# Side-chain changes in a nanobody against Rpr2

## The starting design

The starting design is a 121-residue nanobody (VHH) directed at Rpr2, a protein subunit of ribonuclease P from Schizosaccharomyces. It has no reliably predicted position on the target. All structures and outcomes described here are computed, and none is measured.

Target sequence: MSTKSKDQHARVSYLYQASQLLFRNVQEPTLSRHYISTAKDVSQKSVMRIHPDIKRTICKGCNSLLVPGKSCSIRFEEPSRKNPSIDRVLWICKKCAFKKRFSDKSC

Starting nanobody: QVQLVESGGGLVQAGGSLRLSCAASGRTDGINSMGWFRQAPGKEREFVAVVFWIFGSTDYAHSVKGRFTISRDNAKNTVYLQMNSLKPEDTAVYYCAVLVFLGYYEAYYYWGQGTQVTVSS

Structure prediction before any mutation:
């Protein structure tokens, strides 16, 4: 791993941690989203992978951190004739309404 | 892959307290969060409380804030829901749920079988 690559990994980690503090402690959601956007730019320019646990908690529509109960709501959809075998748990971004769906292993 | 064991449900009078517990076993590396949902007769299953593994943060449905507290056993994959000031409208089957990230592309919720909580007036 090059020195540039090590620096960029540290920068992405820092930006993500800072975005969490900005959102949760400082209540600055706009700056939090900016830090996430910057982290994605750094990752893309450096051709590096963002850790899956981090990537799954970011809204693809607006780069908000997805925090159930705060930045996103959780809904539970029952199967229906229209959607008989779909992912039943939704995280719905409060900013842009992007829906992140999660599969259910109970059938 | 992941089994959830719930306990602590029962019958209690309004204003009383109950403590639910849920332990995850099996393939538990990759837990993102654990929490509780509930379903009253004739209603959709609804979110109650969650604790996240990475940062330890907690969140609650508006209807239970201030009355319910979710906590995590630091040594185990176990969560607790302390339910205080219970109301008849809290009557429901309470389901433990865990969100597990499996590999790069897969994320699944696993569910317990549920435990009945009944609050009499």
């Amino acid at each position: 791993m090059s020195t540039k690559s090590k620096d960029q990994h540290a920068r992405v980690s820092y930006l993500y941690q800072a975005s969490q503090l900005l959102f949760r402690n400082v209540q600055e959601p706009t700056l939090s989203r900016h830090y996430i956007s910057t982290a994605k730019d750094v990752s893309q320019k450096s051709v590096m992978r963002i850790h899956p646990d981090i990537k799954r908690t970011i809204c693809k529509g607006c780069n908000s951190l997805l925090v159930p109960g705060k930045s996103c709501s959780i809904r539970f959809e029952e199967p229906s004739r229209k959607n008989p075998s779909i992912d039943r748990v939704l995280w719905i971004c409060k900013k842009c309404a992007f829906k992140k769906r999660f599969s259910d292993k109970s059938c | 892959q992941v089994q959830l064991v719930e306990s602590g449900g029962g019958l209690v009078q309004a204003g009383g307290s109950l403590r639910l517990s849920c332990a995850a076993s099996g393939r538990t590396d990759g837990i993102n969060s654990m929490g509780w949902f509930r379903q009253a007769p004739g209603k959709e299953r609804e979110f109650v409380a969650v604790v996240f593994w990475i940062f330890g943060s907690t969140d609650y449905a508006h209807s239970v804030k201030g009355r319910f507290t979710i906590s995590r056993d630091n040594a185990k994959n176990t969560v607790y829901l302390q339910m205080n000031s219970l109301k008849p409208e809290d009557t429901a089957v309470y389901y433990c749920a865990v969100l597990v990230f499996l590999g790069y592309y897969e994320a699944y919720y696993y569910w317990g079988q549920g435990t009945q909580v009944t609050v009499s007036s």

Residues are numbered sequentially along each chain, without an antibody numbering scheme. Every change is in the binder, and each mutant is made from and compared with the incumbent, the best design up to that point.

## The CDR3 loop

With E106→R, predicted affinity for the target stays about where it is. The change reverses a charge in CDR3, but neither form docks reliably, so no contacts can be compared. The starting design remains the incumbent.

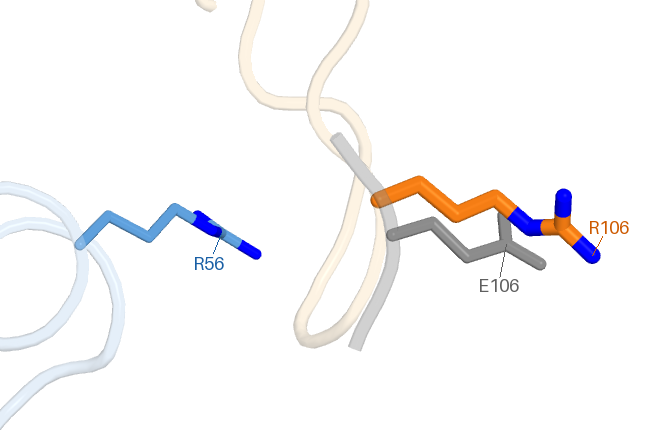
Close-up of E106→R with target R56, showing the old side chain in gray, the new one in orange and the target's residues in blue. Here and below, any dashes link polar atoms that lie close in one sampled model; the text goes by what most predictions agree on, which may be fewer bonds.

For Y109→F, predicted affinity is compromised. The mutant keeps the aromatic ring and loses only the hydroxyl. This suggests that the hydroxyl matters, although the uncertain poses identify no partner for it.

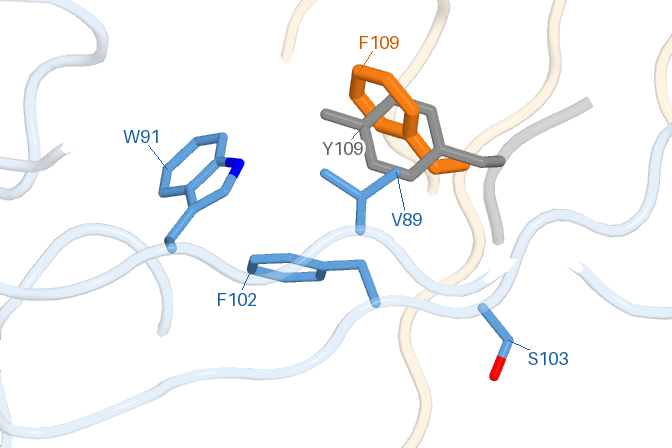
Close-up of Y109→F with target V89, W91, F102 and S103.

One would expect the Y109→R mutant to bind more weakly than the incumbent. A flexible, positively charged side chain appears to be a poor substitute for the ring, but the pose is again unresolved.

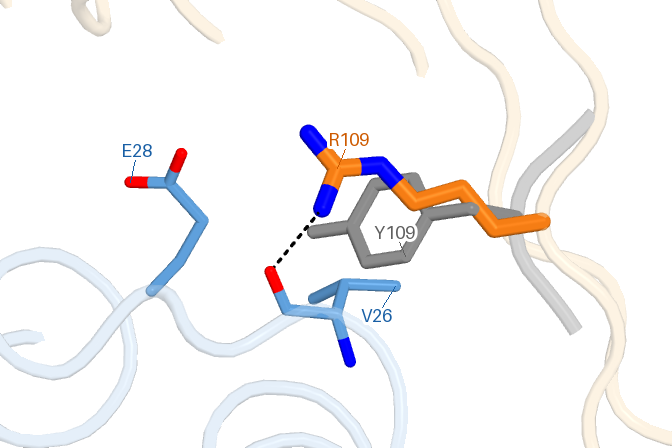
Close-up of Y109→R, with the old binder laid onto the new pose, showing target V26 and E28.

With Y109→L in place, the binder's hold is predicted to loosen. There are no dependable contacts to examine, but hydrophobic bulk alone seems unable to replace the tyrosine.

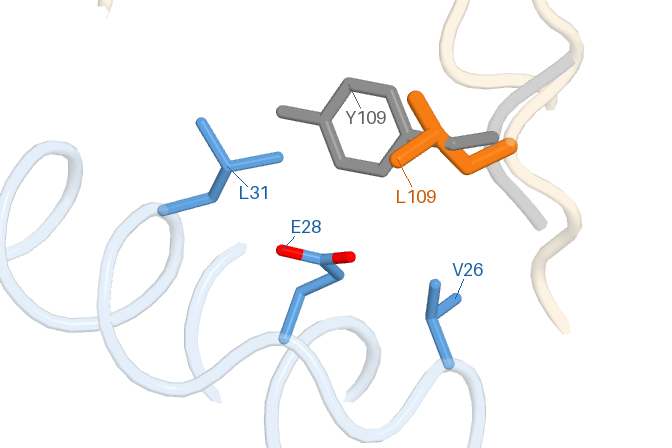
Close-up of Y109→L, with the old binder laid onto the new pose, showing target V26, E28 and L31.

In the event of Y108→S, computed affinity changes little. The tyrosine has no assignable contacts, whereas the small, polar serine rests against target S103 and K105. These contacts bring no clear gain, and the change is not kept.

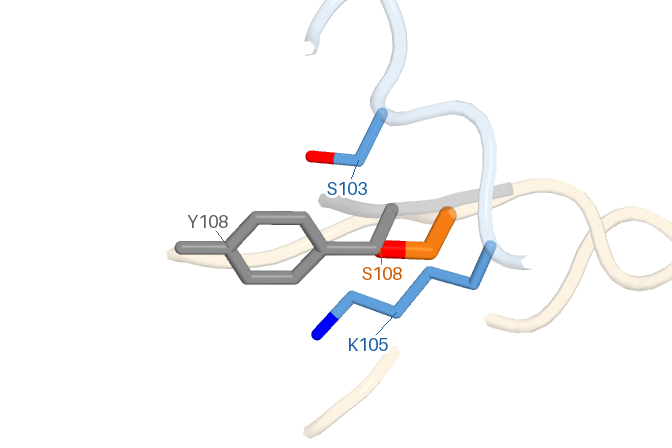
Close-up of Y108→S with target S103 and K105.

Modelled affinity for L99→I is reduced. Isoleucine branches closer to the backbone than leucine, which might disturb the base of CDR3, though neither pose is firm enough to show this.

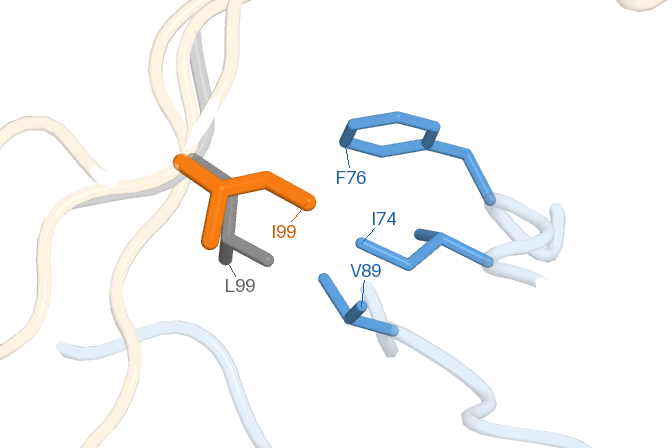
Close-up of L99→I, with the old binder laid onto the new pose, showing target I74, F76 and V89.

## CDR1 and CDR2

The F55→S mutant is expected to bind less tightly than the incumbent. It removes a large nonpolar surface from CDR2, a plausible cost that the unsettled docking cannot confirm.

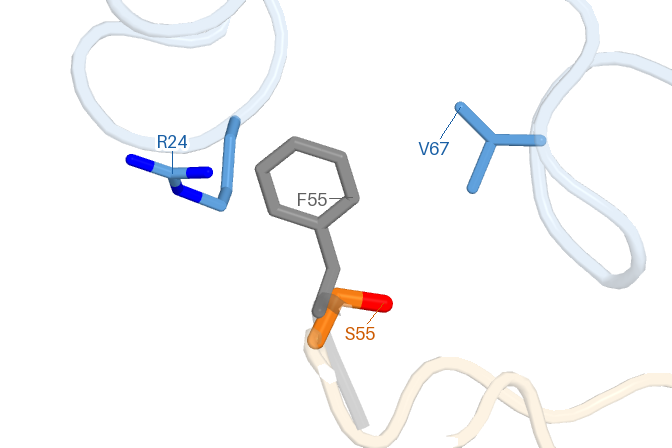
Close-up of F55→S, with the old binder laid onto the new pose, showing target R24 and V67.

When N32→L is present, the predicted hold on the target weakens. Leucine is similar in size to this CDR1 asparagine but cannot form side-chain hydrogen bonds. Neither design is placed well enough to reveal a lost partner.

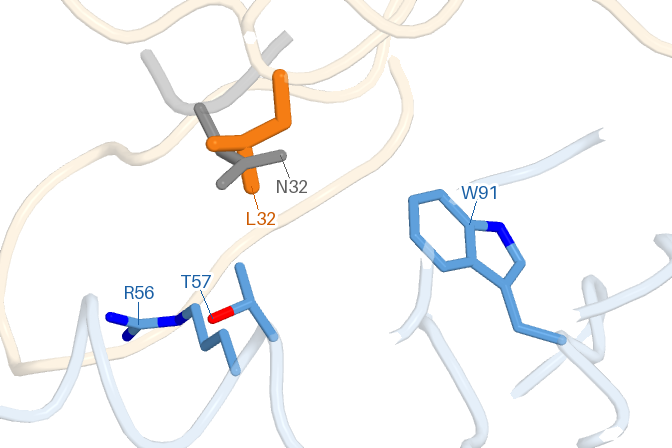
Close-up of N32→L with target R56, T57 and W91.

With D59→F, affinity is predicted to stay put. The CDR2 aspartate has no established contacts, while the phenylalanine lies against target R24 and V67. Trading the charge for this packing offers no evident advantage, so the incumbent stands.

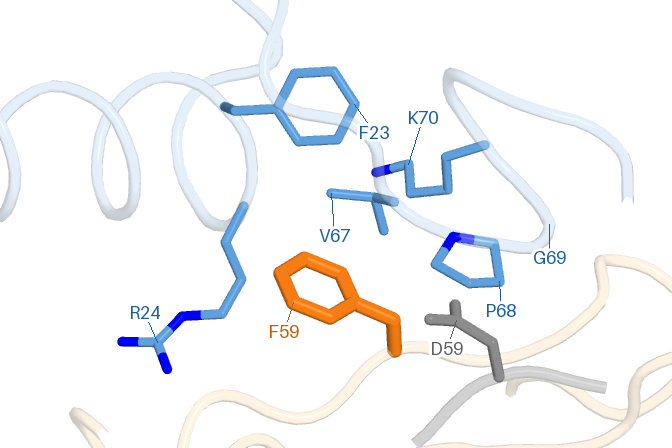
Close-up of D59→F with target F23, R24, V67, P68, G69 and K70.

## CDR3 positions 103 to 110

For Y109→H, computed affinity is impaired. Histidine is aromatic and can form hydrogen bonds, but its reach is shorter than tyrosine's. The exact geometry may therefore matter, although no trustworthy pose supports this inference.

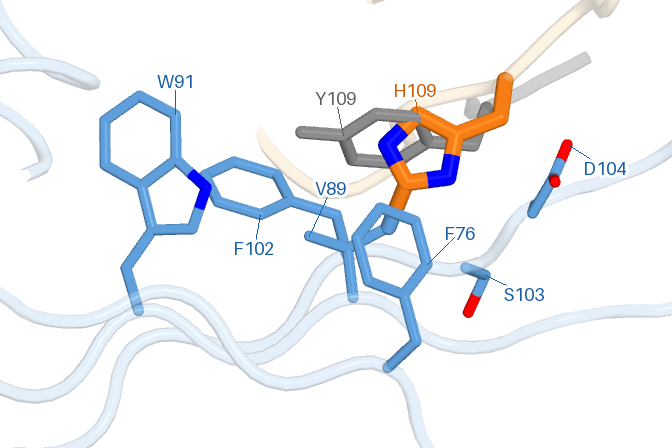
Close-up of Y109→H with target F76, V89, W91, F102, S103 and D104.

One would expect the Y104→T mutant to bind about as tightly as the incumbent. Since neither docks convincingly, this says little about what the ring could contribute in a settled complex. The tyrosine stays.

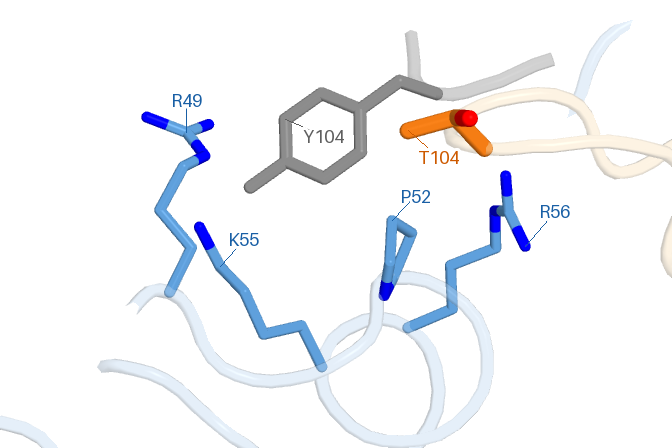
Close-up of Y104→T with target R49, P52, K55 and R56.

With Y110→R, the binder's grip is predicted to slacken. Added positive charge may be unwelcome on a target rich in lysine and arginine, but there are no reliable contacts to explain the result.

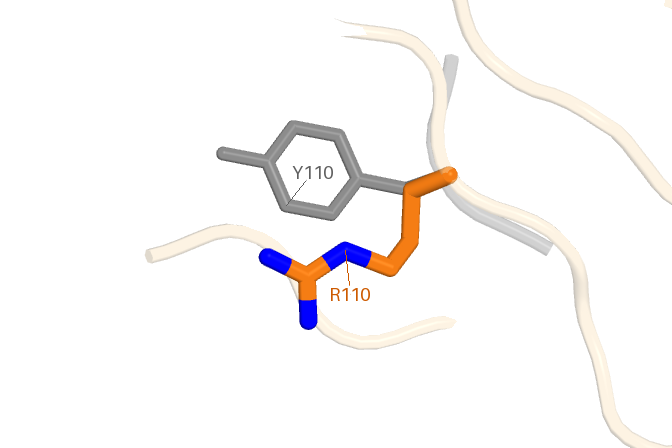
Close-up of Y110→R, with the old binder laid onto the new pose and no target residue close enough to be drawn.

In the event of G103→S, predicted affinity increases. The complex now has a defined pose, in which the backbone of binder S103 forms a hydrogen bond to target R56. Glycine has the same backbone groups, so the serine probably acts indirectly, perhaps by restricting the flexibility of CDR3. This mutant becomes the incumbent, and G103→S is carried forward.

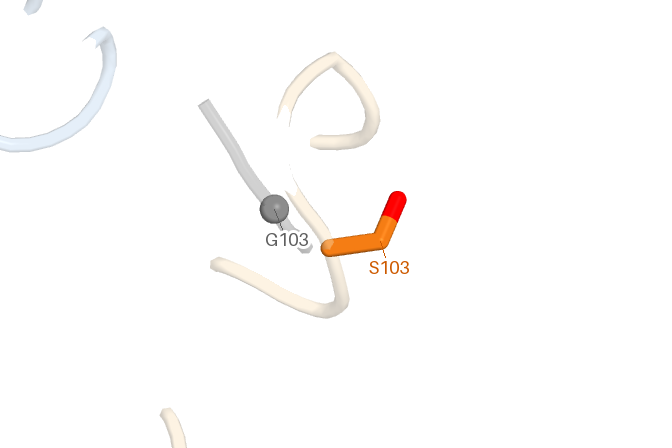
Close-up of G103→S, with the old binder laid onto the new pose and no target residue close enough to be drawn.

## Aromatic contacts of CDR2 and CDR3

Predicted affinity for F55→Y is essentially unaltered. The phenylalanine leans on target R24, and the tyrosine meets target Q20 instead. With serine unfavorable earlier, the position seems to prefer a large ring without needing one particular partner. The phenylalanine is retained.

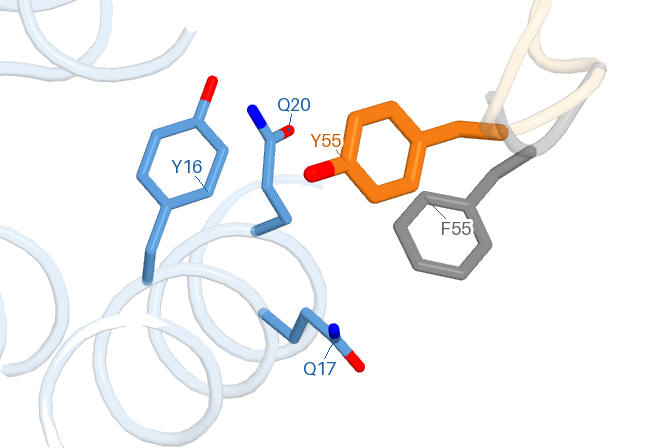
Close-up of F55→Y, with the old binder laid onto the new pose, showing target Y16, Q17 and Q20.

The Y109→A mutant is expected to bind far more weakly than the incumbent. Binder Y109 nestles against target V89, F102 and D104 and forms a side-chain hydrogen bond to target W91, while its backbone pairs with those of target S103 and K105. Alanine offers neither ring nor hydroxyl, and the defined pose disappears, suggesting that the tyrosine anchors the loop.

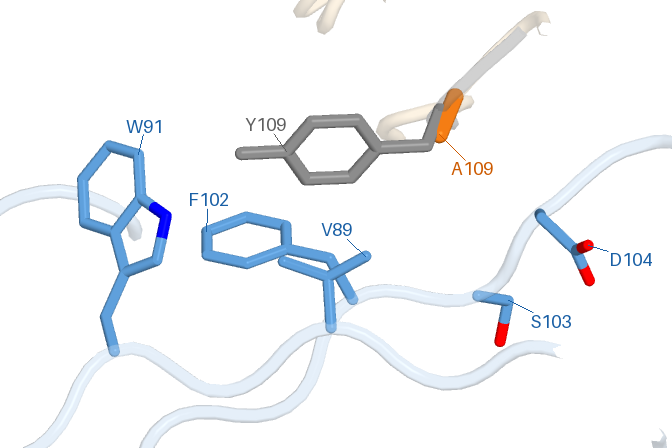
Close-up of Y109→A, with the mutant laid onto the earlier design's pose, showing target V89, W91, F102, S103 and D104.

With Y109→F, now made alongside G103→S, the modelled hold loosens sharply. Phenylalanine could supply similar packing but cannot make the hydrogen bond to target W91, and the docking again becomes uncertain. A need for both the ring and a precisely placed hydroxyl would account for every substitution tried here.

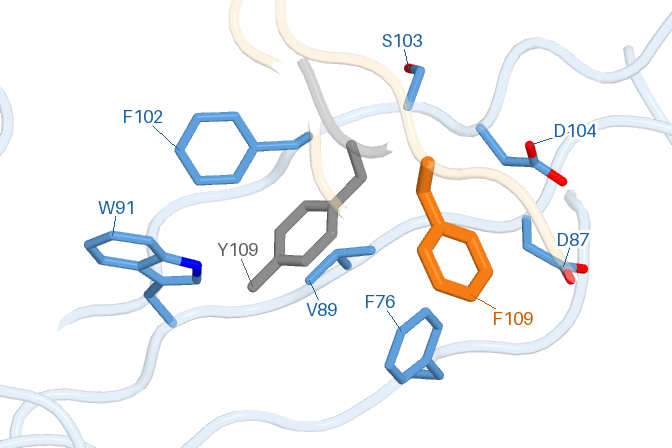
Close-up of Y109→F with target F76, D87, V89, W91, F102, S103 and D104.

## CDR3 at the target's helix and C-terminal tail

With F101→N, predicted affinity rises greatly. The phenylalanine presses against target D53 and R56, two charged helix residues, whereas the asparagine forms hydrogen bonds to both. An amide can both donate and accept, which probably suits this pair better than a nonpolar ring does.

Elsewhere, binder N32 gains packing and a hydrogen bond with target D53, binder F37 reaches target F76, and binder L99 loses contact with target W91. This mutant is the new incumbent, carrying G103→S/F101→N.

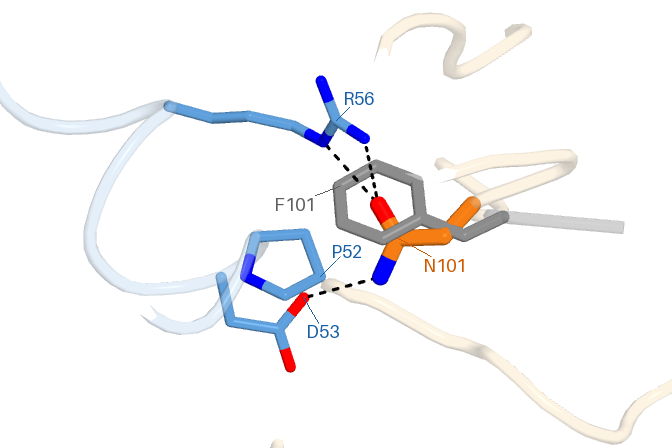
Close-up of F101→N, with the old binder laid onto the new pose, showing target P52, D53 and R56.

For Y110→L, modelled affinity is about the same. Both side chains lie against target K105, so this contact apparently needs no aromatic ring. The change is not adopted.

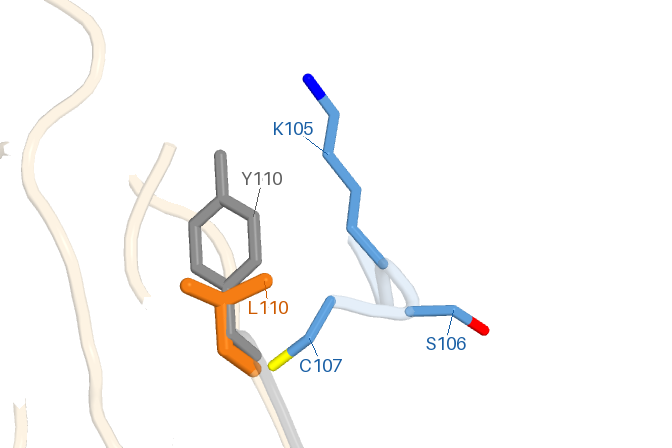
Close-up of Y110→L with target K105, S106 and C107.

One would expect the Y108→N mutant to bind more tightly than the incumbent. The tyrosine only rests against target S103 and K105. The asparagine keeps those contacts, adds target D104, and forms hydrogen bonds to target S103 and to the backbone of target D104 and K105. The gain plausibly comes from this network, which the serine tried in the starting design does not form.

Nearby, binder E106 gains a salt bridge with target K105, and the backbone of binder A107 gains a hydrogen bond to target S103. Target K105 in turn loses its backbone pairing with binder Y109 and its contact with binder Y110. The change is kept.

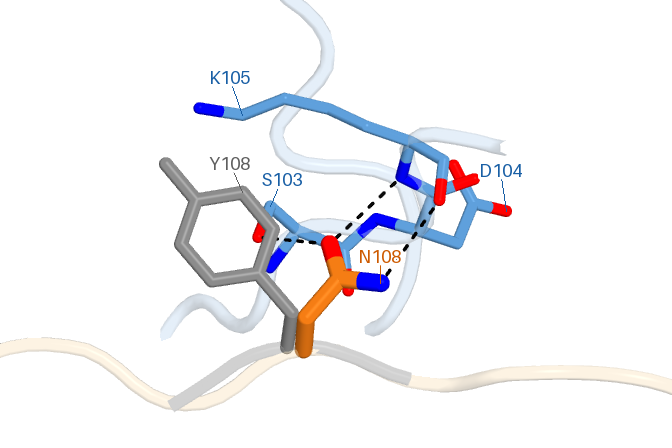
Close-up of Y108→N with target S103, D104 and K105.

## The final complex

The best design overall is F101→N/G103→S/Y108→N. It is predicted to bind far better than the starting design, and its interface is modelled with confidence.

Final nanobody: QVQLVESGGGLVQAGGSLRLSCAASGRTDGINSMGWFRQAPGKEREFVAVVFWIFGSTDYAHSVKGRFTISRDNAKNTVYLQMNSLKPEDTAVYYCAVLVNLSYYEANYYWGQGTQVTVSS

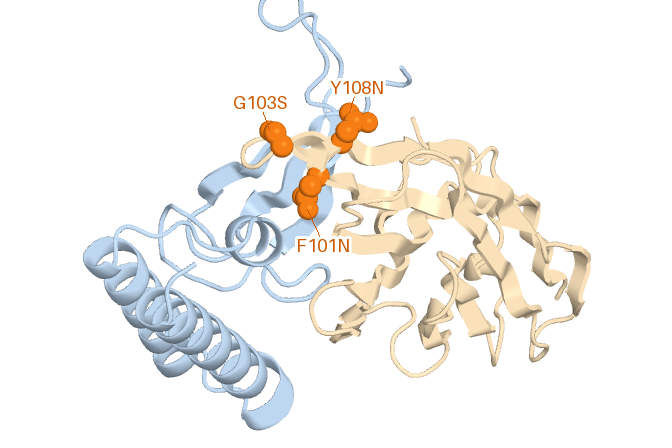
The whole final complex, with the target in pale blue, the binder in pale orange and the side chains that differ from the start as orange spheres.

## What the target wants from a binder

The predictions favor a CDR3 that combines an aromatic anchor with compact polar residues. Binder position 109 calls for tyrosine, set against target V89 and F102 and hydrogen-bonded to target W91. Asparagine is favored at binder 101, facing target D53 and R56, and at binder 108, facing target residues 103 to 105. Serine is preferred to glycine at binder 103.

Around this core, the models favor keeping binder N32 at target D53, binder L99 at target F102, and a ring at binder 55, which finally lies against target Y16 and Q17. Binder D59 and E106 form salt bridges with target R24 and K105, and binder Y104 spans target R49, P52 and K55, although replacing each is neutral in the starting design. Framework residues F37, R45, F47 and W111 of the binder together cover target I74 and F76, but their importance is untested.

The predictions argue most strongly against replacing binder Y109, even with phenylalanine, and against phenylalanine at binder 101. They also disfavor leucine at binder 32, serine at 55, isoleucine at 99 and arginine at 110, though those comparisons rest on uncertain poses.